# Side-chain changes in a nanobody against an archaeal DUF3860 protein

The target is a DUF3860 domain-containing protein from Archaea.

Target sequence: MGRRWNEERRRNHQQAEWIVAWLRDNGPASIRQIVTALNGAGREVKAHIIQRALLKSPFVAKAGETNLDGEIHSLWVFSAD

Starting nanobody, numbered sequentially rather than by an antibody scheme: EVQLVESGGGLVQPGRSLTLSCAASGFTVSSYNMGWYRQAPGKQRELVAAILPDGTGFADSVKGRFTISRDNAKNSIYLQMNSLRPEDTALYYCAAFPIGRRGNYWGQGTQVTVSS

Structure prediction before any mutation:
């Protein structure tokens, strides 16, 4: 119980750190672009995990939304406090 | 080989408008993440507006006042700034970000000063 919860928390932290560093280096991006970048780097991460990590991080901010074929997609940026 | 050249900055009164231009060479503007950033004295550089191949986004402080656009024929992006406020005073940079590889490109910046 505690071991599995701690491992999941650590994994989520490592994923968030990677995404923050990637946004710092690569500029503003949609969730779709972040997923593509993770796959290209050999890190398979599902979109909902990415969204959760972005919502929790103080180093990124939602900068806007796009409407693609009637669907709303969020846009994220690195934001140094 | 990549170059970004900003223009359109100046001194304007509050409530007025300006259009900033960024002419790109060495890449196709529709293929990169691009944006306008600004840095005021004593502040960190911040995103103002972003334009991606498939969308746009804006900082909360400029939503509803600024728009961003792309002209593929001129290989340029634009920032339309309306209802300018003294708080919008900053050095404005055009930036371009290659998708899927490290590195980014910045122009030299164009000064926008909003003062009565």
């Amino acid at each position: 119980m505690g071991r599995r919860w701690n491992e999941e928390r650590r994994r989520n932290h490592q994923q968030a750190e990677w995404i923050v560093a990637w946004l710092r280096d690569n500029g503003p991006a949609s969730i779709r672009q972040i997923v593509t970048a993770l796959n290209g780097a050999g890190r398979e991460v599902k979109a909902h995990i990415i969204q959760r990590a972005l919502l929790k991080s103080p180093f990124v901010a939602k900068a806007g939304e796009t409407n693609l074929d009637g669907e709303i997609h969020s846009l994220w940026v690195f934001s140094a406090d | 080989e990549v170059q970004l050249v900003e223009s359109g900055g100046g001194l304007v009164q509050p409530g007025r408008s300006l259009t900033l231009s960024c002419a790109a060479s060495g890449f196709t503007v529709s293929s990169y993440n691009m944006g306008w950033y600004r840095q005021a004295p004593g502040k960190q550089r911040e995103l103002v507006a972003a334009i991606l191949p498939d969308g746009t986004g804006f900082a909360d402080s400029v939503k509803g006042r600024f728009t961003i656009s792309r002209d593929n024929a001129k290989n340029s992006i634009y920032l339309q700034m309306n209802s300018l406020r003294p708080e919008d005073t900053a050095l404005y940079y055009c930036a371009a970000f290659p998708i899927g590889r490290r590195g980014n490109y910045w122009g030299q910046g164009t000064q926008v000063t909003v003062s009565s």

All structures and binding effects described here come from computation, not measurement.

## L52P, G55S and G100S

The binder's Leu52, in CDR2, rests against target Pro28, Ala29 and Leu75, while Gly55 and Gly100 graze target Thr66 and Asn26, respectively. If these changes were made, binding would probably improve, so this variant becomes the current lead.

The binder shifts. Ser55 replaces Asn33 as the hydrogen-bond partner of target Gln33, Asn33 reaches the backbone of target Asn26, and Leu47 meets target Ala63 and Leu75. Pro52 makes only light contact, Ser100 has no stable partner, and Phe58 loses its backbone bond to target Ala63. The new seating may explain the gain, but no single change can be credited.

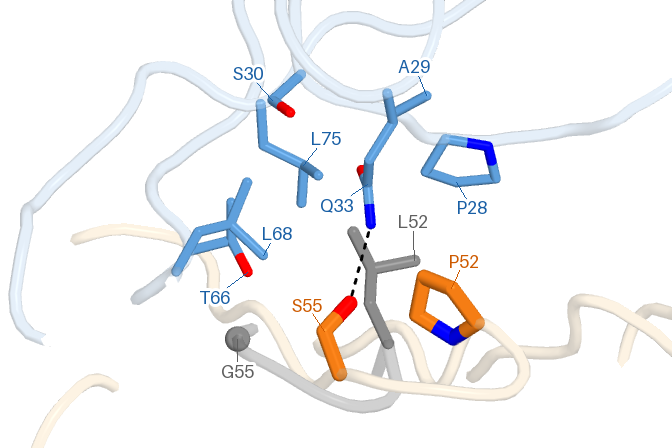
L52P and G55S near target Pro28, Gln33 and Thr66, with old side chains gray, new ones orange and target residues blue. Dashes in these pictures mark polar contacts in a single prediction; the discussion ignores those that don't recur across predictions.

## P52L, T56I and P98E

Pro52 lightly touches target Pro28 and Gln33, the Thr56 backbone bonds to target Thr66, and Pro98 grazes target Asp25. Were the binder to take on these changes, the expected result would be a loss of binding.

Those contacts persist, but the binder's Asn33 loses its bond to the backbone of target Pro28. Removing two prolines may loosen the loops, and Glu98 may be repelled by target Asp25.

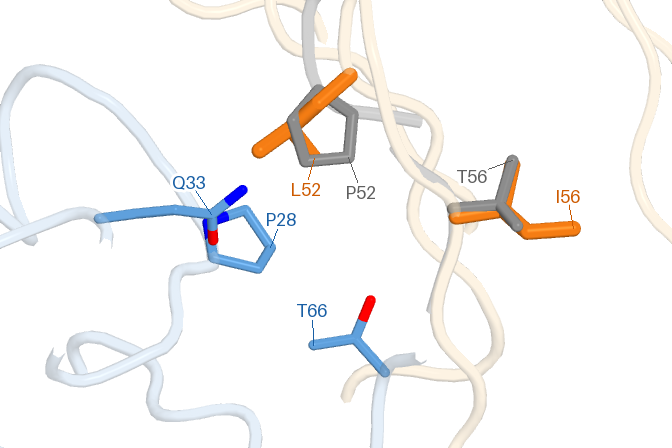
T56I and P52L beside target Pro28, Gln33 and Thr66.

## F58Y and R101G

Phe58 now pairs backbone to backbone with target Glu65, and Arg101 in CDR3 has no lasting contact. Tighter binding is computed for this pair, and both changes are carried forward.

Tyr58 keeps the pairing, and Gly101 brushes target Asp25. Glycine may let CDR3 approach more closely, though the contacts do not clearly explain the gain.

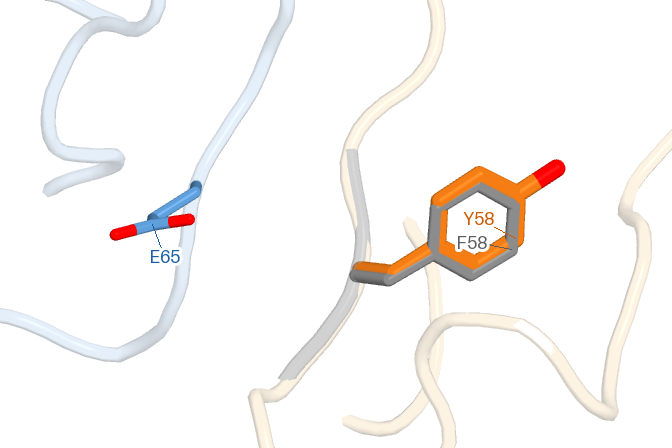
F58Y beside target Glu65.

## N33E, I99F and G101D

Asn33 in CDR1 bonds to the backbone of target Asn26 and Pro28. Ile99 grazes target Asp25 and Asn26, and Gly101 also lies by that aspartate. Relative to the current lead, these changes make the predicted interaction far weaker.

No reliable binding arrangement emerges. Glutamate cannot donate hydrogen bonds as asparagine does, and two new acids near target Asp25 probably add repulsion.

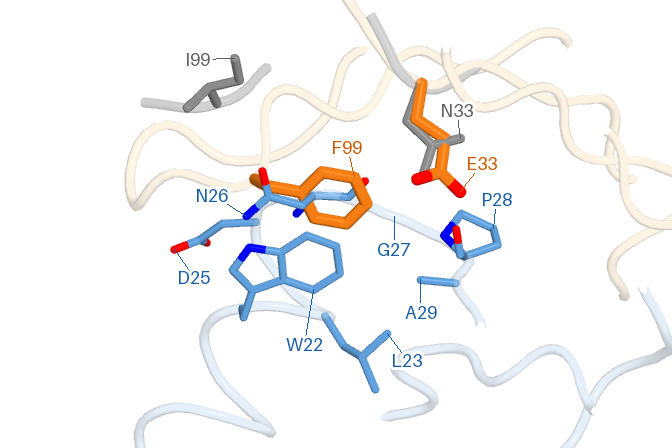
N33E and I99F, overlaid on the earlier design's pose, with target Asp25, Asn26 and Pro28.

## S55N and A59G

Ser55 hydrogen-bonds to target Gln33, and Ala59 skims target Ala63 and Gly64. If both were changed, binding would probably be compromised.

Yet Asn55 bonds to target Gln33 and Thr66 and rests on target Leu68, while the binder's Asp60 gains a backbone bond to target Ala63. These added contacts do not explain the loss; extra flexibility at Gly59 is one possible cost.

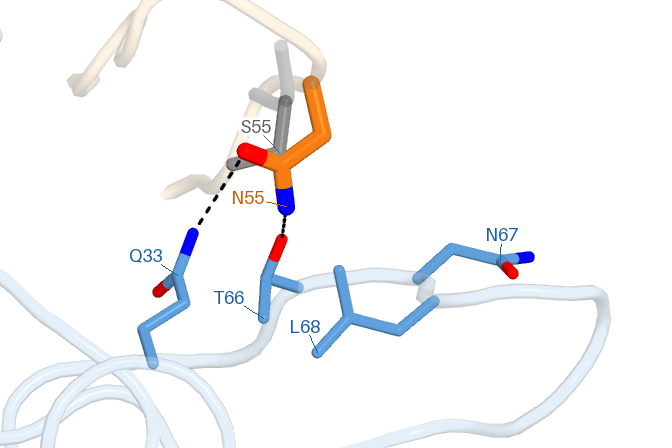
S55N among target Gln33, Thr66 and Leu68.

## P52S and I99R

Pro52 sits loosely by target Pro28 and Gln33, and Ile99 by target Asp25 and Asn26. Were the binder to adopt this pair, a large loss of binding would be expected.

The binder can no longer be placed with confidence, although arginine might seem a natural partner for target Asp25. Its bulk, or lost rigidity in CDR2, could be responsible.

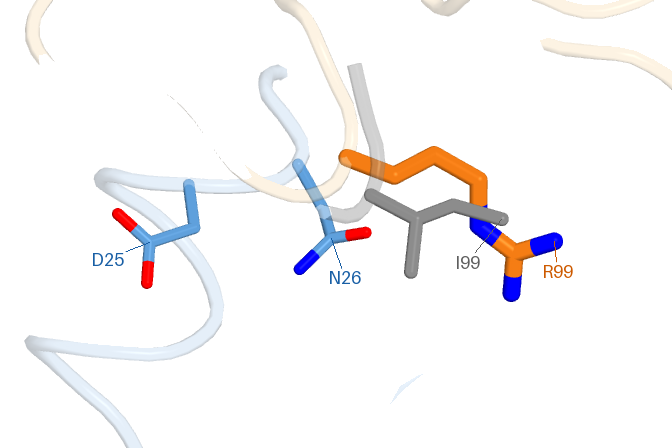
I99R near target Asp25 and Asn26.

## N33H

Asn33 lies against target Asn26 and Gly27 while bonding to the backbone of target Asn26 and Pro28. Computed for this change alone: much weaker binding.

No dependable complex is found. Histidine can also form hydrogen bonds, so the site appears to require the particular size and geometry of the asparagine amide.

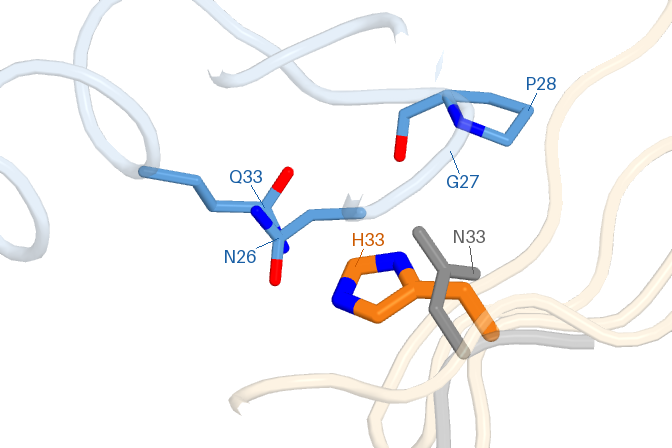
N33H with target Asn26, Gly27, Pro28 and Gln33.

## I99G

Ile99 in CDR3 makes only glancing contact with target Asp25 and Asn26. Relative to the current lead, I99G makes the modelled interaction far stronger, and the change is kept.

Gly99 forms a backbone-to-backbone hydrogen bond with target Asp25. Lacking a side chain, glycine probably lets the main chain turn and approach where a branched hydrophobic residue holds it away.

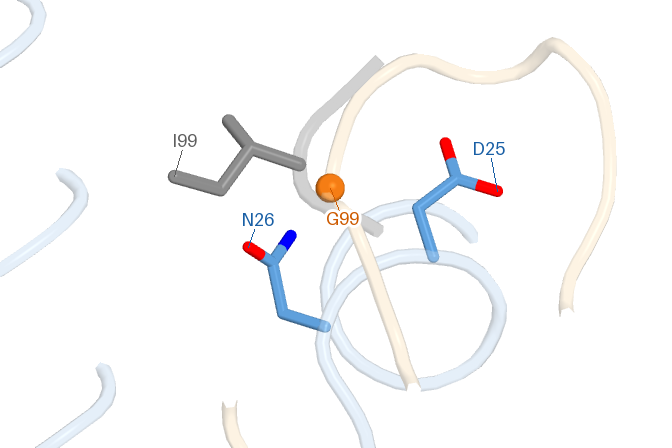
I99G beside target Asp25 and Asn26.

## N33T, G57T and F97T

Asn33 bonds to the target backbone at Asn26 and Pro28, Phe97 covers the same stretch, and Gly57 skims target Glu65, Thr66 and Leu75. If all three became threonine, binding would probably be severely compromised.

The variant finds no convincing placement. Threonine may be too short to replace the amide or the ring, and too bulky to replace glycine.

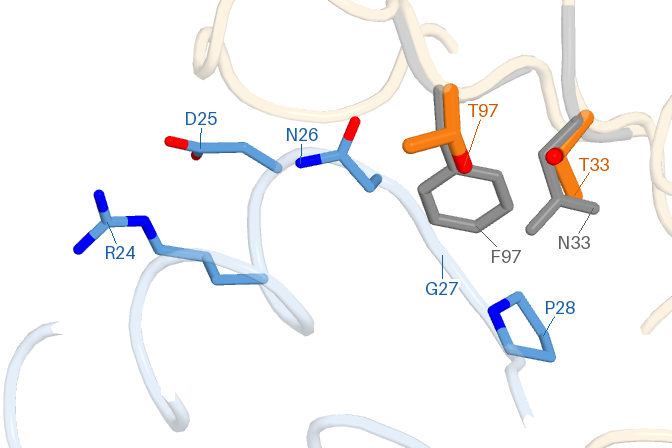
F97T and N33T, overlaid on the earlier design's pose, with target Asn26, Gly27 and Pro28.

## G57N, G99Y and N104Q

Gly57 lies by the target strand at Glu65 and Thr66, while Gly99 and Asn104 bond to the backbone of target Asp25 and Arg24, respectively. Were these changes adopted, the predicted result would be a large loss of binding.

The new contacts cannot be assigned reliably. Each change enlarges a residue close to the target, so crowding is plausible, though its source is not isolated.

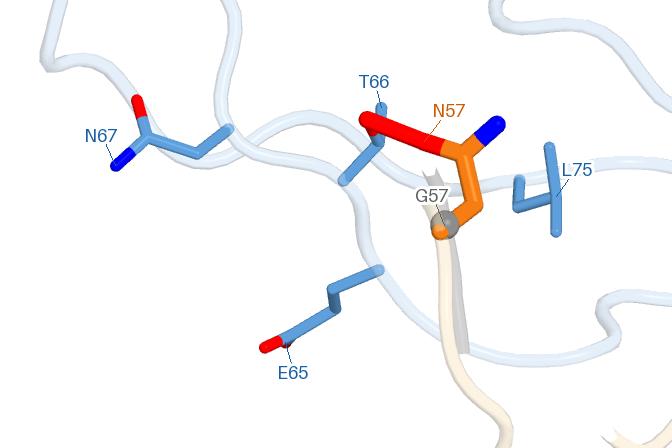
G57N near target Glu65, Thr66 and Leu75.

## Y58F, F97I and G99I

Tyr58 and Gly99 pair with the backbone of target Glu65 and Asp25, respectively, and Phe97 rests on target Asn26, Gly27 and Pro28. The computation gives far weaker binding for this combination.

No well-defined complex results. Two changes undo earlier ones, and Ile99 probably forfeits the backbone bond; losing the ring at 97 may add to the damage.

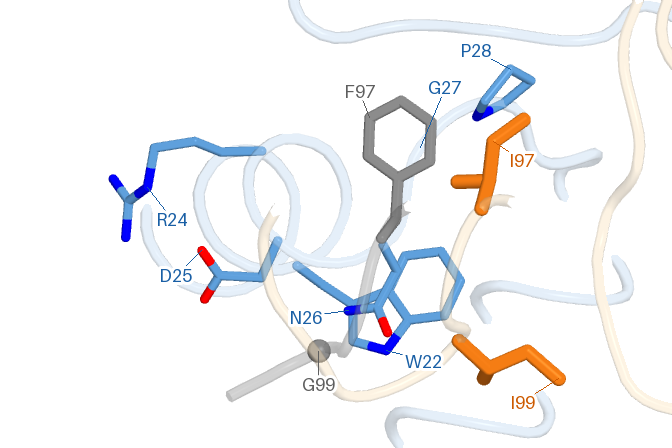
F97I and G99I with target Asp25, Asn26, Gly27 and Pro28.

## F97L

Phe97 in CDR3 lies across target Asn26, Gly27 and Pro28. Compared with the current lead, leucine here makes the predicted interaction much weaker.

This change alone leaves the binder without a trustworthy position. Hydrophobicity seems insufficient: a flat ring probably covers the target's glycine and proline better than a branched chain can.

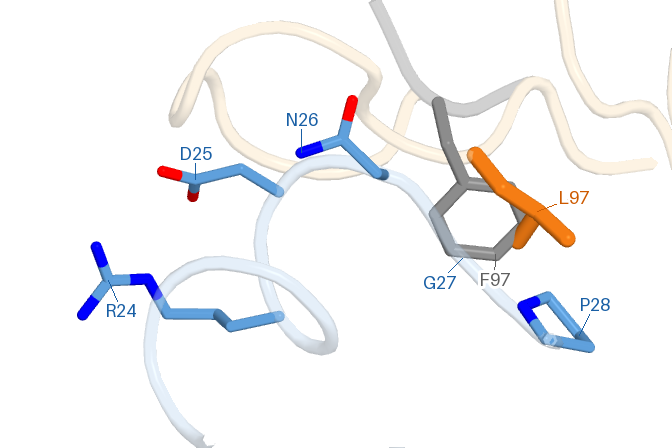
F97L, overlaid on the earlier design's pose, with target Asn26, Gly27 and Pro28.

## S100I

Ser100 just reaches target Asp25. If it became isoleucine, binding would probably be about the same, so the current lead stands.

Ile100 settles against target Trp22 and Asp25. The added contact brings no evident benefit, perhaps because this position lies at the rim of the interface.

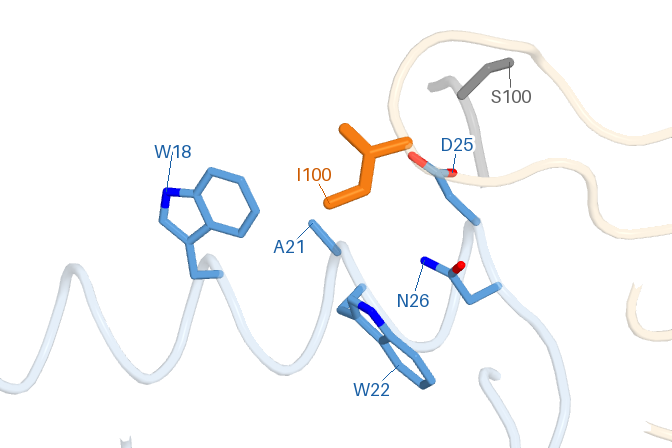
S100I near target Trp22 and Asp25.

## N33V and T56H

Asn33 bonds to the backbone of target Asn26 and Pro28, and the Thr56 backbone to target Thr66. Were the binder to take on both changes, binding would be expected to fall sharply.

Val33 only brushes its former partners, and His56 has no stable contact. The binder shifts, separating Leu47, Ser55 and Tyr58 from their interactions with target Leu75, Gln33 and Glu65. The valine side chain cannot hydrogen-bond, which may remove an anchor for the whole interface.

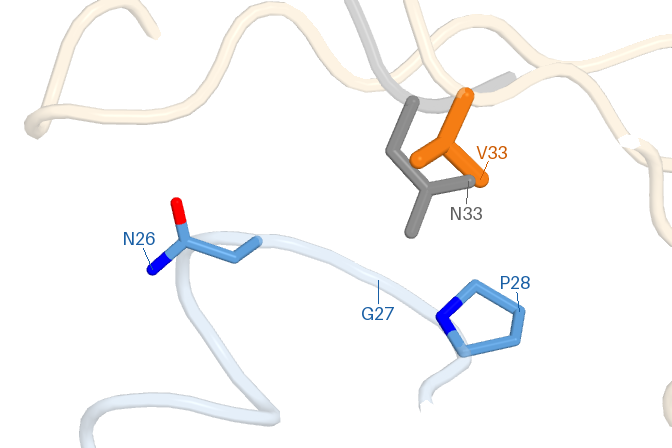
N33V beside target Asn26, Gly27 and Pro28.

## P53G, D54G and R102G

The binder's Pro53, Asp54 and Arg102 have no persistent target contact. Computed for the three glycines: essentially unaltered binding. They are not carried forward.

Gly53 grazes target Gln33, and Pro52 gains packing and a backbone bond with that residue as Ser55 loses its own bond. These effects may cancel.

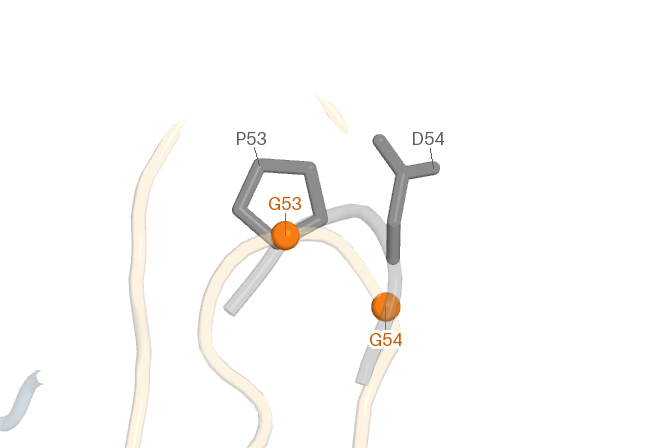
P53G and D54G, with no target residue near enough to be drawn.

## A50I, S55F and S100Y

Ala50 rests on target Pro28, Ser55 bonds to target Gln33, and Ser100 grazes target Asp25. Relative to the current lead, these changes make the modelled interaction far weaker.

Ile50 additionally reaches target Leu75, which Leu47 no longer packs against, and Phe55 trades the hydrogen bond for contact with target Gln33, Thr66 and Leu68. Tyr100 stays peripheral, while Gly101 gains a backbone bond to target Asp25. The added bulk may disturb a close fit, but the contacts do not settle the cause.

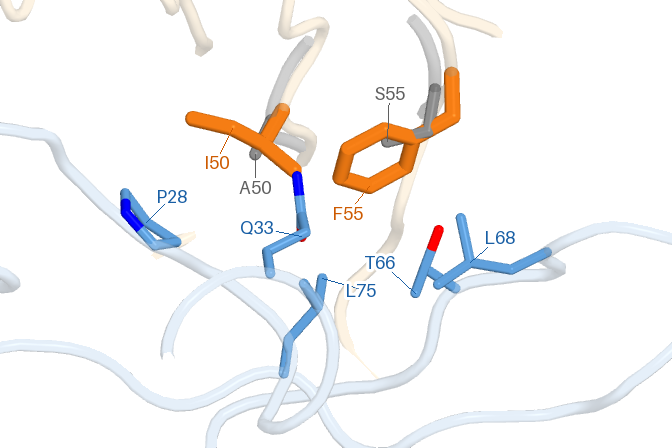
S55F and A50I among target Pro28, Gln33, Thr66, Leu68 and Leu75.

## The resulting design

The best design overall carries L52P, G55S, F58Y, I99G, G100S and R101G. It has a confidently modelled interface and is predicted to bind far better than the start.

Final sequence: EVQLVESGGGLVQPGRSLTLSCAASGFTVSSYNMGWYRQAPGKQRELVAAIPPDSTGYADSVKGRFTISRDNAKNSIYLQMNSLRPEDTALYYCAAFPGSGRGNYWGQGTQVTVSS

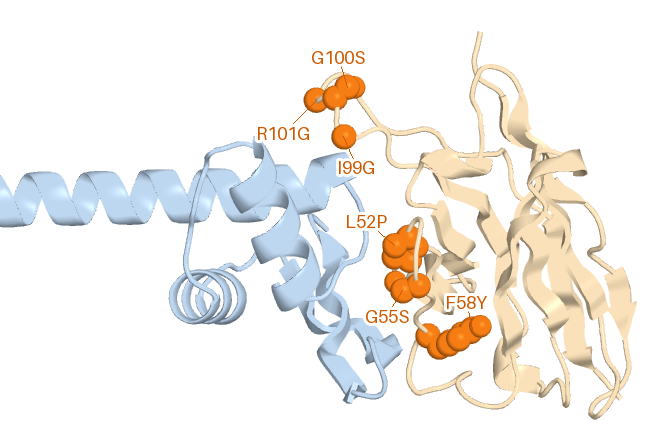
The final complex, with the target pale blue, the binder pale orange and side chains that differ from the start as orange spheres.

The predictions favor a binder that closely follows the target backbone from Arg24 to Pro28. Single changes support asparagine at binder position 33, phenylalanine at 97 and glycine at 99, and Asn104 adds a bond to the same stretch. Alongside, the backbones of binder residues 56 and 58 bond to target Thr66 and Glu65, and the binder's Lys63 forms a salt bridge with that glutamate, although its Asp60 places a like charge nearby. Hydrophobic Leu47 and small Ala50 cover target Pro28, and small, polar Ser55 reaches target Gln33.

Binder positions 53, 54, 100 and 102 appear more tolerant. The predictions argue against replacing Asn33 or Phe97, even with related residues. Less certainly, because those changes come in groups, they also disfavor bulk at 50, 55 and 57 and new acids near target Asp25. Extra contact alone does not ensure better predicted binding; room for the backbones to meet appears to matter more.